Mutating a nanobody against a Chitinophaga DUF4348 protein

The target is a DUF4348 domain-containing protein from Chitinophaga.

Target sequence: MSRKRNRRVLLIFALLFYFFKSVGQQYSCCDREIKPFIEAFREAESGEMDYTDTFKKSIRLIFEKEFDDSIMVMLDDSIIYNSMIITNKPYAPRAKFIDVDYSMKKDTPYLVIKRADGKCIWFYLIPGHRVAYINYFKDPGVWMVELSNIHRQYI

Starting nanobody, numbered sequentially rather than by an antibody scheme: QVQLQESGGGLVQPGGSLRLSCAASGDFSKVYMVGWYRQAPGHQRELVAVKFRSGIEIYTESVKGRFTISRDNARKMVYLQMNSLKPEDTAVYYCNADRGPGYYPGSDDYEYWGQGTQVTVSS

The two are predicted to dock like this:
């Protein structure tokens, strides 16, 4: 085992590996075991809206109840939202909508959603699944994201 | 509108079992998420279990493997099967139903709560 040569090679690989892993390590703190649920395509029922259009490169993020949190949303490596979301107060909307346009993306982009406490989830965008229902449950400390082709009824 | 009423609480010894029921009236067909919460005296209300229309279930860590949430749409019922009960499970249990996030601030036709049922685990 050539210790000196291996140290130089390891350092070079570590620096290169760190650079390429930098994006992946940035999201390694996201619980990879927590994946979005991908709802089967379905037809809209009365009062619902059809968001299936597979050629439209946009998605609506719907942050449902129980938020009083500073939330950061990244599209690939770009921060597209970084502010407070409040949905757990009587005077506040029970949901926060964030519309994401990704028409400039060539490849399949991904989103990262991160709380101020570092808890995050990431997932690839899927053509036709243009609505994401987003919840966070502080105990047990898990994200729940459902990807859907249907915008459910809102009043 | 959805109205919820819990039943099935009571006194049980440690290690025992109870099944909580939650009867819904009104338009239950649009409810996409049902849940059970509990509140012990002097504590904040806490999550016990949630079941999504998709079938995904989320449990607080202290009840995993012991409690099971279920839903019967035809009978408009939500259940919580509670096994291996511990004194720490003593609380008022509340049924919750959610039709979807409200778009409009102040809308009450969005999330519904029952009045609660007492569960006491004592030897």
């Amino acid at each position: 085992m050539s210790r000196k040569r291996n140290r130089r090679v390891l350092l070079i690989f570590a620096l290169l590996f760190y650079f390429f892993k930098s994006v992946g390590q940035q999201y390694s703190c996201c619980d990879r075991e927590i994946k979005p649920f991908i709802e089967a395509f379905r037809e809209a029922e009365s009062g619902e809206m059809d968001y299936t259009d597979t050629f439209k490169k946009s998605i609506r993020l719907i942050f449902e109840k129980e938020f009083d949190d500073s939330i950061m949303v990244m599209l690939d490596d770009s921060i597209i939202y970084n502010s407070m979301i409040i949905t757990n107060k009587p005077y506040a909307p029970r949901a926060k909508f964030i519309d994401v346009d990704y028409s400039m993306k060539k490849d399949t982009p991904y989103l990262v959603i991160k709380r101020a406490d570092g808890k995050c989830i990431w997932f690839y965008l899927i053509p036709g699944h243009r609505v994401a229902y987003i919840n966070y449950f502080k105990d047990p400390g898990v994200w729940m994201v459902e990807l859907s082709n249907i915008h459910r009824q809102y009043i | 509108q959805v109205q919820l009423q819990e039943s099935g609480g009571g006194l049980v010894q440690p290690g025992g079992s109870l099944r909580l029921s939650c009867a819904a009236s009104g338009d239950f067909s649009k409810v996409y998420m049902v849940g059970w919460y509990r509140q012990a005296p002097g504590h904040q209300r806490e999550l016990v279990a949630v079941k999504f229309r998709s079938g995904i279930e989320i449990y607080t860590e202290s009840v995993k493997g012991r409690f099971t949430i279920s839903r019967d749409n035809a009978r408009k019922m939500v259940y919580l099967q509670m096994n291996s009960l511990k004194p720490e499970d003593t609380a008022v249990y509340y049924c919750n139903a959610d039709r979807g996030p409200g778009y409009y601030p102040g809308s009450d036709d969005y999330e519904y709560w029952g009045q609660g049922t007492q569960v006491t685990v004592s030897s």

All structures and outcomes here are computed predictions, and none has been tested experimentally.

The first design carries p.Pro105Val in the nanobody's CDR3, where the proline grazes target Tyr91, Ala92 and Pro93. Predicted binding is essentially unchanged, so the starting nanobody remains the incumbent, the best design so far and the basis for the next. Valine makes no lasting contact, which suggests that this position contributes little.

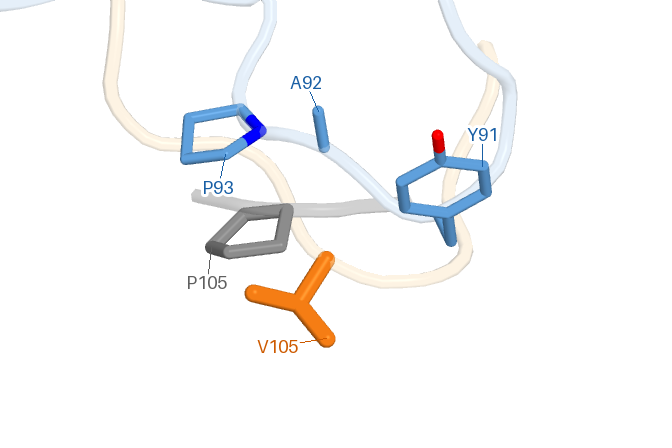
Binder mutation p.Pro105Val with target Tyr91, Ala92 and Pro93, showing the old side chain in gray, the new one in orange and target residues in blue. Here and below, any dashes link polar atoms that lie close in one sampled model; the text counts only contacts that most of the models share.

In CDR2, p.Ile56Gly removes a side chain that rests against target Phe37 and Met144. The modelled interaction gets much stronger, and this design becomes the incumbent. Glycine only skims those residues, but binder Leu47 gains a backbone-to-backbone hydrogen bond with target Asp139, while binder Phe52 and Ser54 meet target Asn135 and Glu39, respectively. Binder Glu46 also no longer sits near the like-charged Asp139. Less bulk or more backbone freedom may let the whole surface settle better, despite a few lost contacts.

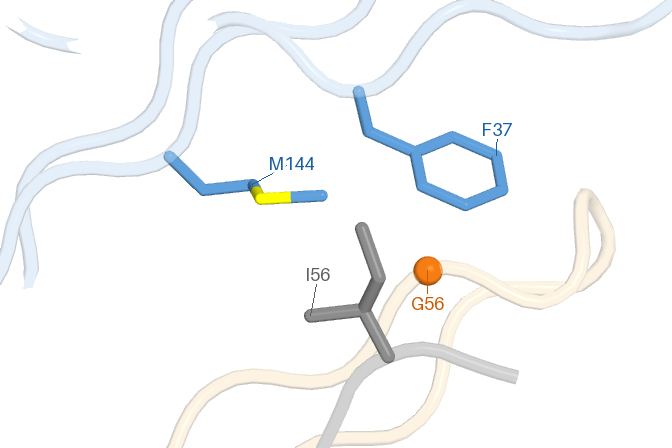
Binder mutation p.Ile56Gly with target Phe37 and Met144.

Next, p.Tyr103Leu + p.Tyr104Trp changes two CDR3 tyrosines, the first brushing target Arg94 and Ile155 and the second lacking a regular partner. The pair is predicted to impair binding and is dropped. Leu103 forms backbone hydrogen bonds with target Arg94 and Ile155, and Trp104 lies against target Pro93. These gains may not repay losses elsewhere, including the bond from binder Leu47 to target Asp139.

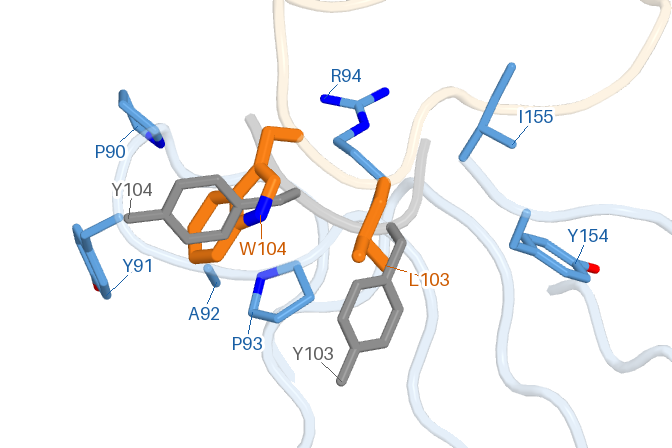
Binder mutations p.Tyr103Leu + p.Tyr104Trp with target Pro90 through Arg94, Tyr154 and Ile155.

The mutation p.Tyr32Arg replaces a CDR1 ring that hydrogen-bonds to target Glu64 and lies against both it and target Arg152. This is predicted to destabilize the complex, and the incumbent stays. Arginine forms a salt bridge with Glu64 but brings positive charge close to Arg152. In this setting, the bridge may not make up for the repulsion and the missing ring.

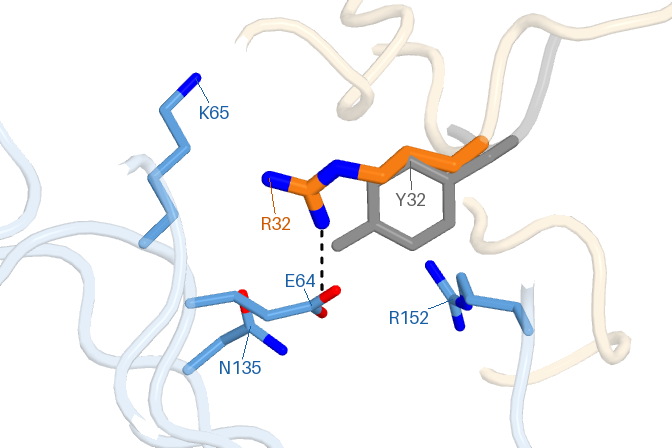
Binder mutation p.Tyr32Arg with target Glu64, Lys65, Asn135 and Arg152.

With p.Gly55Ala + p.Ile58Tyr, two CDR2 residues grow. Gly55 lightly touches target Phe37, while Ile58 sits on the hydrophobic patch of target Phe137, Val142 and Met144. The modelled interaction becomes far weaker, and the design is discarded. No reliable binding arrangement emerges, so new contacts cannot be read. Crowding is plausible, but neither mutation can be singled out.

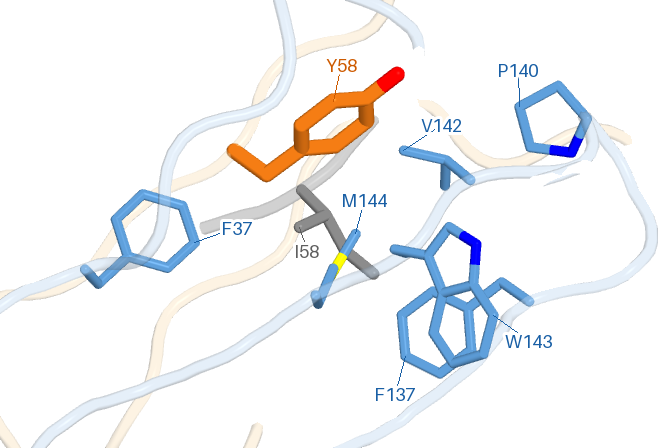
Binder mutation p.Ile58Tyr with target Phe37, Phe137, Pro140, Val142, Trp143 and Met144.

The design p.Phe52Ser + p.Ser107Ala alters a CDR2 ring that touches target Asn135, Phe137, Met144 and Glu146, along with a CDR3 serine that has no consistent contact. Predicted binding stays about level, and the incumbent is kept. Ser52 hydrogen-bonds to target Glu146, binder Met33 reaches target Met144, and CDR1 gains hydrogen bonds. Together these may offset the lost packing.

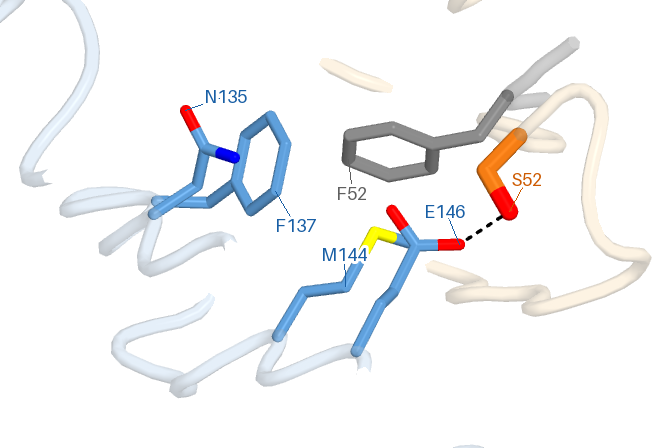
Binder mutation p.Phe52Ser with target Asn135, Phe137, Met144 and Glu146.

In p.Tyr32Asp + p.Ser54Ile, the tyrosine beside target Glu64 and Arg152 changes together with a CDR2 serine that touches target Phe37 and Glu39 and hydrogen-bonds to target Glu146. The combination is predicted to impair binding severely and is not kept. The nanobody's placement is too uncertain to give contacts. Aspartate could repel Glu64, and isoleucine has no hydroxyl to offer Glu146, so either could contribute.

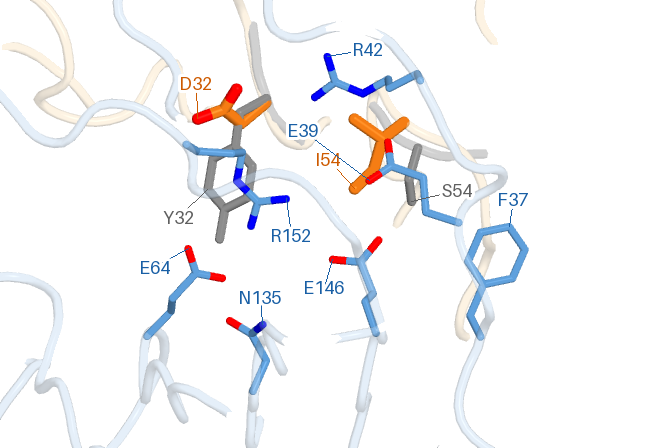
Binder mutations p.Tyr32Asp + p.Ser54Ile, laid onto the incumbent's pose, with target Phe37, Glu39, Glu64, Glu146 and Arg152.

The pair p.Tyr59Ser + p.Glu111Asp shortens a CDR2 residue that grazes target Val142 and a CDR3 acid that forms a salt bridge with target Lys65. The modelled interaction weakens, leaving the incumbent in place. Ser59 has no persistent contact, while Asp111 keeps the bridge. These small differences do not clearly explain the result.

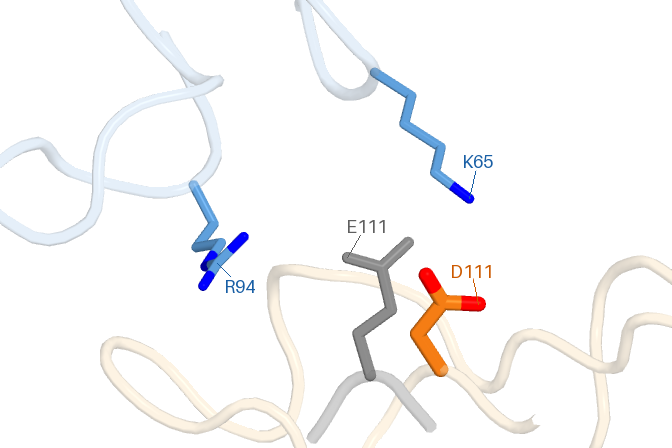
Binder mutation p.Glu111Asp with target Lys65 and Arg94.

Within CDR3, p.Asn96Ser + p.Asp98Thr replaces an asparagine that brushes target Lys65 and an aspartate that forms salt bridges with target Lys65 and Arg94. The change is predicted to destabilize the complex greatly and is set aside. Neither new residue holds a contact, and the nanobody shifts. Losing an acid that serves two positive partners is a likely cause, although this design does not isolate it.

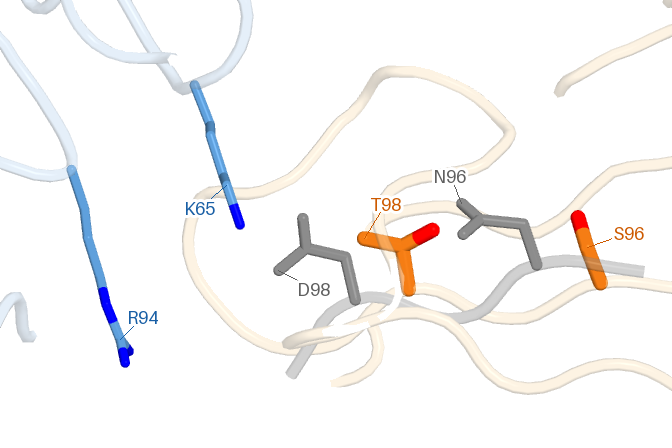
Binder mutations p.Asn96Ser + p.Asp98Thr with target Lys65 and Arg94.

Next comes p.Met33Val + p.Ser107Ile. Met33 in CDR1 makes glancing contact with target Lys65, Asn135 and Phe137, whereas Ser107 has no regular partner. Predicted binding falls sharply, so the incumbent stands. Neither replacement engages the target, and the nanobody moves, losing its backbone bond to target Asp139. Flexible methionine may fill space that branched valine cannot, or isoleucine may disturb CDR3.

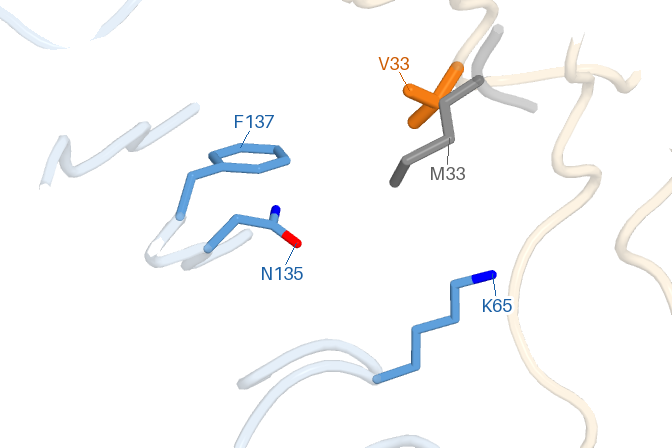
Binder mutation p.Met33Val with target Lys65, Asn135 and Phe137.

The design p.Tyr32Arg + p.Arg53Ser revisits the tyrosine beside target Glu64 and Arg152 and also replaces a CDR2 arginine that pairs with target Glu45. It is predicted to improve binding and becomes the incumbent, with p.Ile56Gly retained. Arg32 now forms salt bridges with both target Glu64 and Glu146, though it lies against the like-charged Arg152, which Ser53 just brushes. Since p.Tyr32Arg alone is unfavorable, the change at position 53 makes the difference. Perhaps removing one bulky positive residue lets the other reach both acids. A mutation's value can depend on what accompanies it.

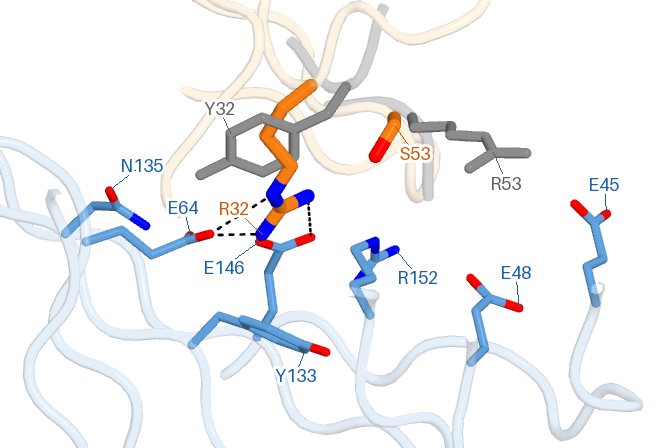
Binder mutations p.Tyr32Arg + p.Arg53Ser with target Glu45, Glu64, Glu146 and Arg152.

In p.Met33His + p.Tyr110Gln, the methionine being replaced now rests against target Lys65, and the CDR3 tyrosine against target Arg94. A much weaker modelled interaction results, and both mutations are dropped. His33 only skims target Glu64, Asn135 and Glu146, Gln110 finds no stable partner, and the backbone bond to target Asp139 disappears. Lost packing against the two basic side chains may be responsible.

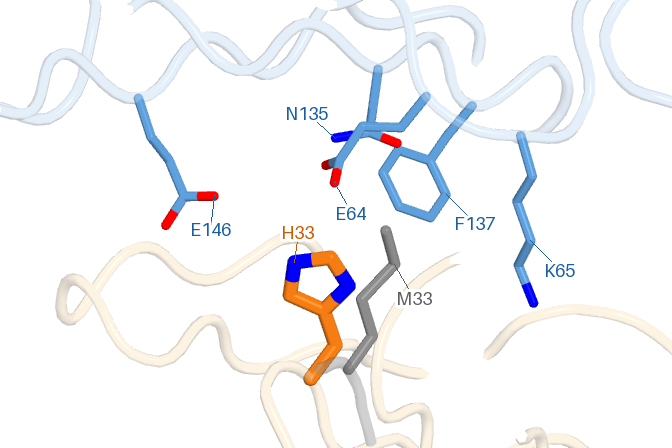
Binder mutation p.Met33His with target Glu64, Lys65, Asn135, Phe137 and Glu146.

The combination p.Ile58Val + p.Arg99Tyr trims the residue on target Phe137, Val142 and Met144 and exchanges a CDR3 arginine that has no lasting contact. It is predicted to stabilize the complex, and both mutations pass into the new incumbent. Val58 keeps the same partners, while Tyr99 gains none. Binder Met33 now reaches target Phe137, and binder Leu47 reaches target Val142. The smaller valine may allow a closer fit, but an indirect effect of Tyr99 is also possible.

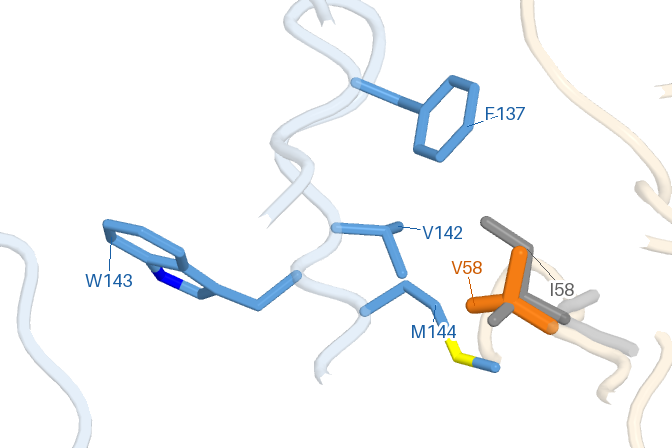
Binder mutation p.Ile58Val with target Phe137, Val142, Trp143 and Met144.

With p.Phe52His + p.Tyr104Arg, the changes fall on the ring spanning target Asn135, Phe137, Met144 and Glu146 and on a tyrosine grazing target Ile155. They are predicted to impair binding greatly and are not adopted. His52 keeps Met144 and hydrogen-bonds to Glu146, but the nanobody shifts, and both His52 and binder Met33 lose their packing against Phe137. Because serine is tolerated at position 52 in an earlier background, polarity alone is an unlikely explanation. Histidine's geometry or the new charge at 104 may matter.

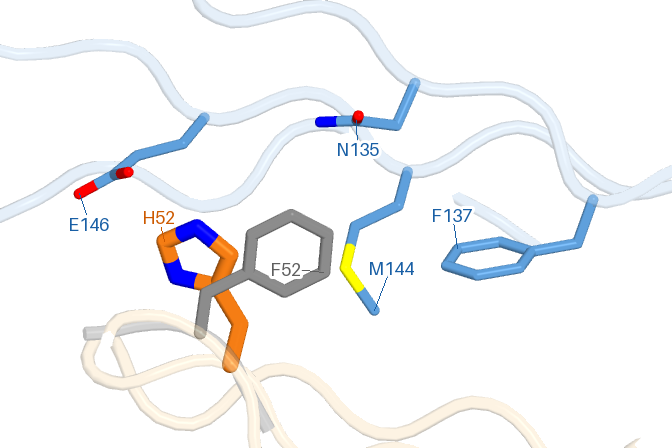
Binder mutation p.Phe52His with target Asn135, Phe137, Met144 and Glu146.

The pair p.Glu57Met + p.Asp98Pro replaces a CDR2 acid at the edge of target Met144 and the aspartate bridging target Lys65 and Arg94. The modelled interaction gets far weaker, and the incumbent holds. Met57 remains marginal, Pro98 makes neither salt bridge, and the nanobody changes position. This again suggests that the acid at 98 matters, though proline may also distort the loop and Met57 may contribute.

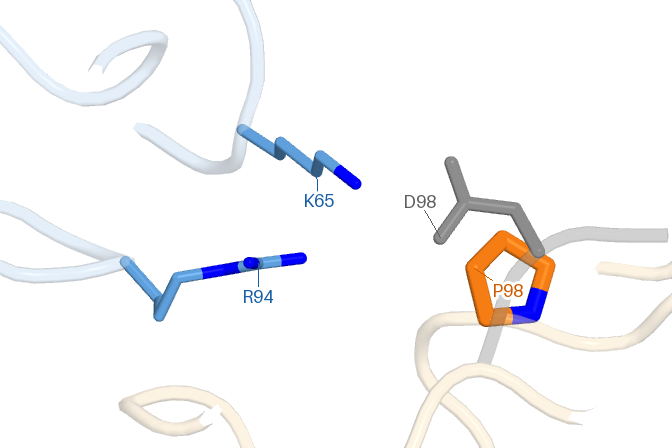
Binder mutation p.Asp98Pro with target Lys65 and Arg94.

In p.Ser53Asn + p.Tyr110Asn, asparagines replace the serine brushing target Arg152 and the tyrosine lying against target Arg94. Predicted binding is about the same, so the incumbent remains. Asn53 hydrogen-bonds to Arg152, while Asn110 leaves Arg94 and only grazes target Pro93. The gain and loss may cancel.

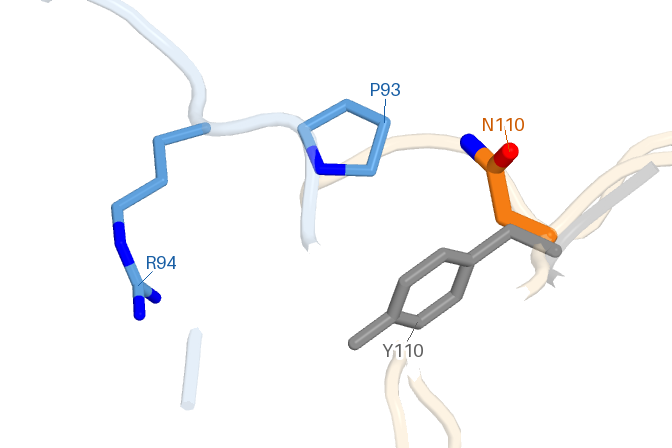
Binder mutation p.Tyr110Asn with target Pro93 and Arg94.

The best design overall is p.Tyr32Arg + p.Arg53Ser + p.Ile56Gly + p.Ile58Val + p.Arg99Tyr. It is predicted to bind far better than the starting nanobody, and its interface is modelled with confidence.

Its sequence: QVQLQESGGGLVQPGGSLRLSCAASGDFSKVRMVGWYRQAPGHQRELVAVKFSSGGEVYTESVKGRFTISRDNARKMVYLQMNSLKPEDTAVYYCNADYGPGYYPGSDDYEYWGQGTQVTVSS

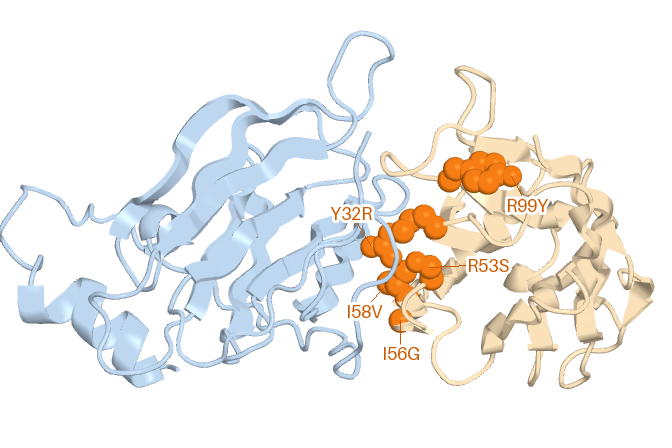
The whole final complex, with the target in pale blue, the binder in pale orange and side chains that differ from the start as orange spheres.

Against this target, the predictions favor compact hydrophobic coverage of target Phe137, Val142 and Met144, supplied by binder Met33, Leu47, Val50, Phe52 and Val58. They also favor glycine over isoleucine at binder position 56, the one large gain traced to a single mutation. The backbone bond from binder Leu47 to target Asp139 is lost in many weaker designs, although one design loses it without a net cost.

Around that patch, the predictions favor complementary polar groups. Binder Asp98 pairs with target Lys65 and Arg94, and binder Glu111 adds a bridge to Lys65. The small hydroxyl side chain of binder Ser54 serves target Glu146. Arginine at binder position 32 suits target Glu64 and Glu146 once binder Arg53 is replaced by a smaller, neutral residue.

The predictions disfavor designs that remove the acid at binder position 98, put valine or histidine at 33, enlarge 55 and 58 together, or combine an acid at 32 with a hydrophobic residue at 54. Designs with tryptophan or arginine at 104, the latter alongside histidine at 52, also fare worse. All these warnings come from paired mutations, so they apply more firmly to the combinations than to any one residue.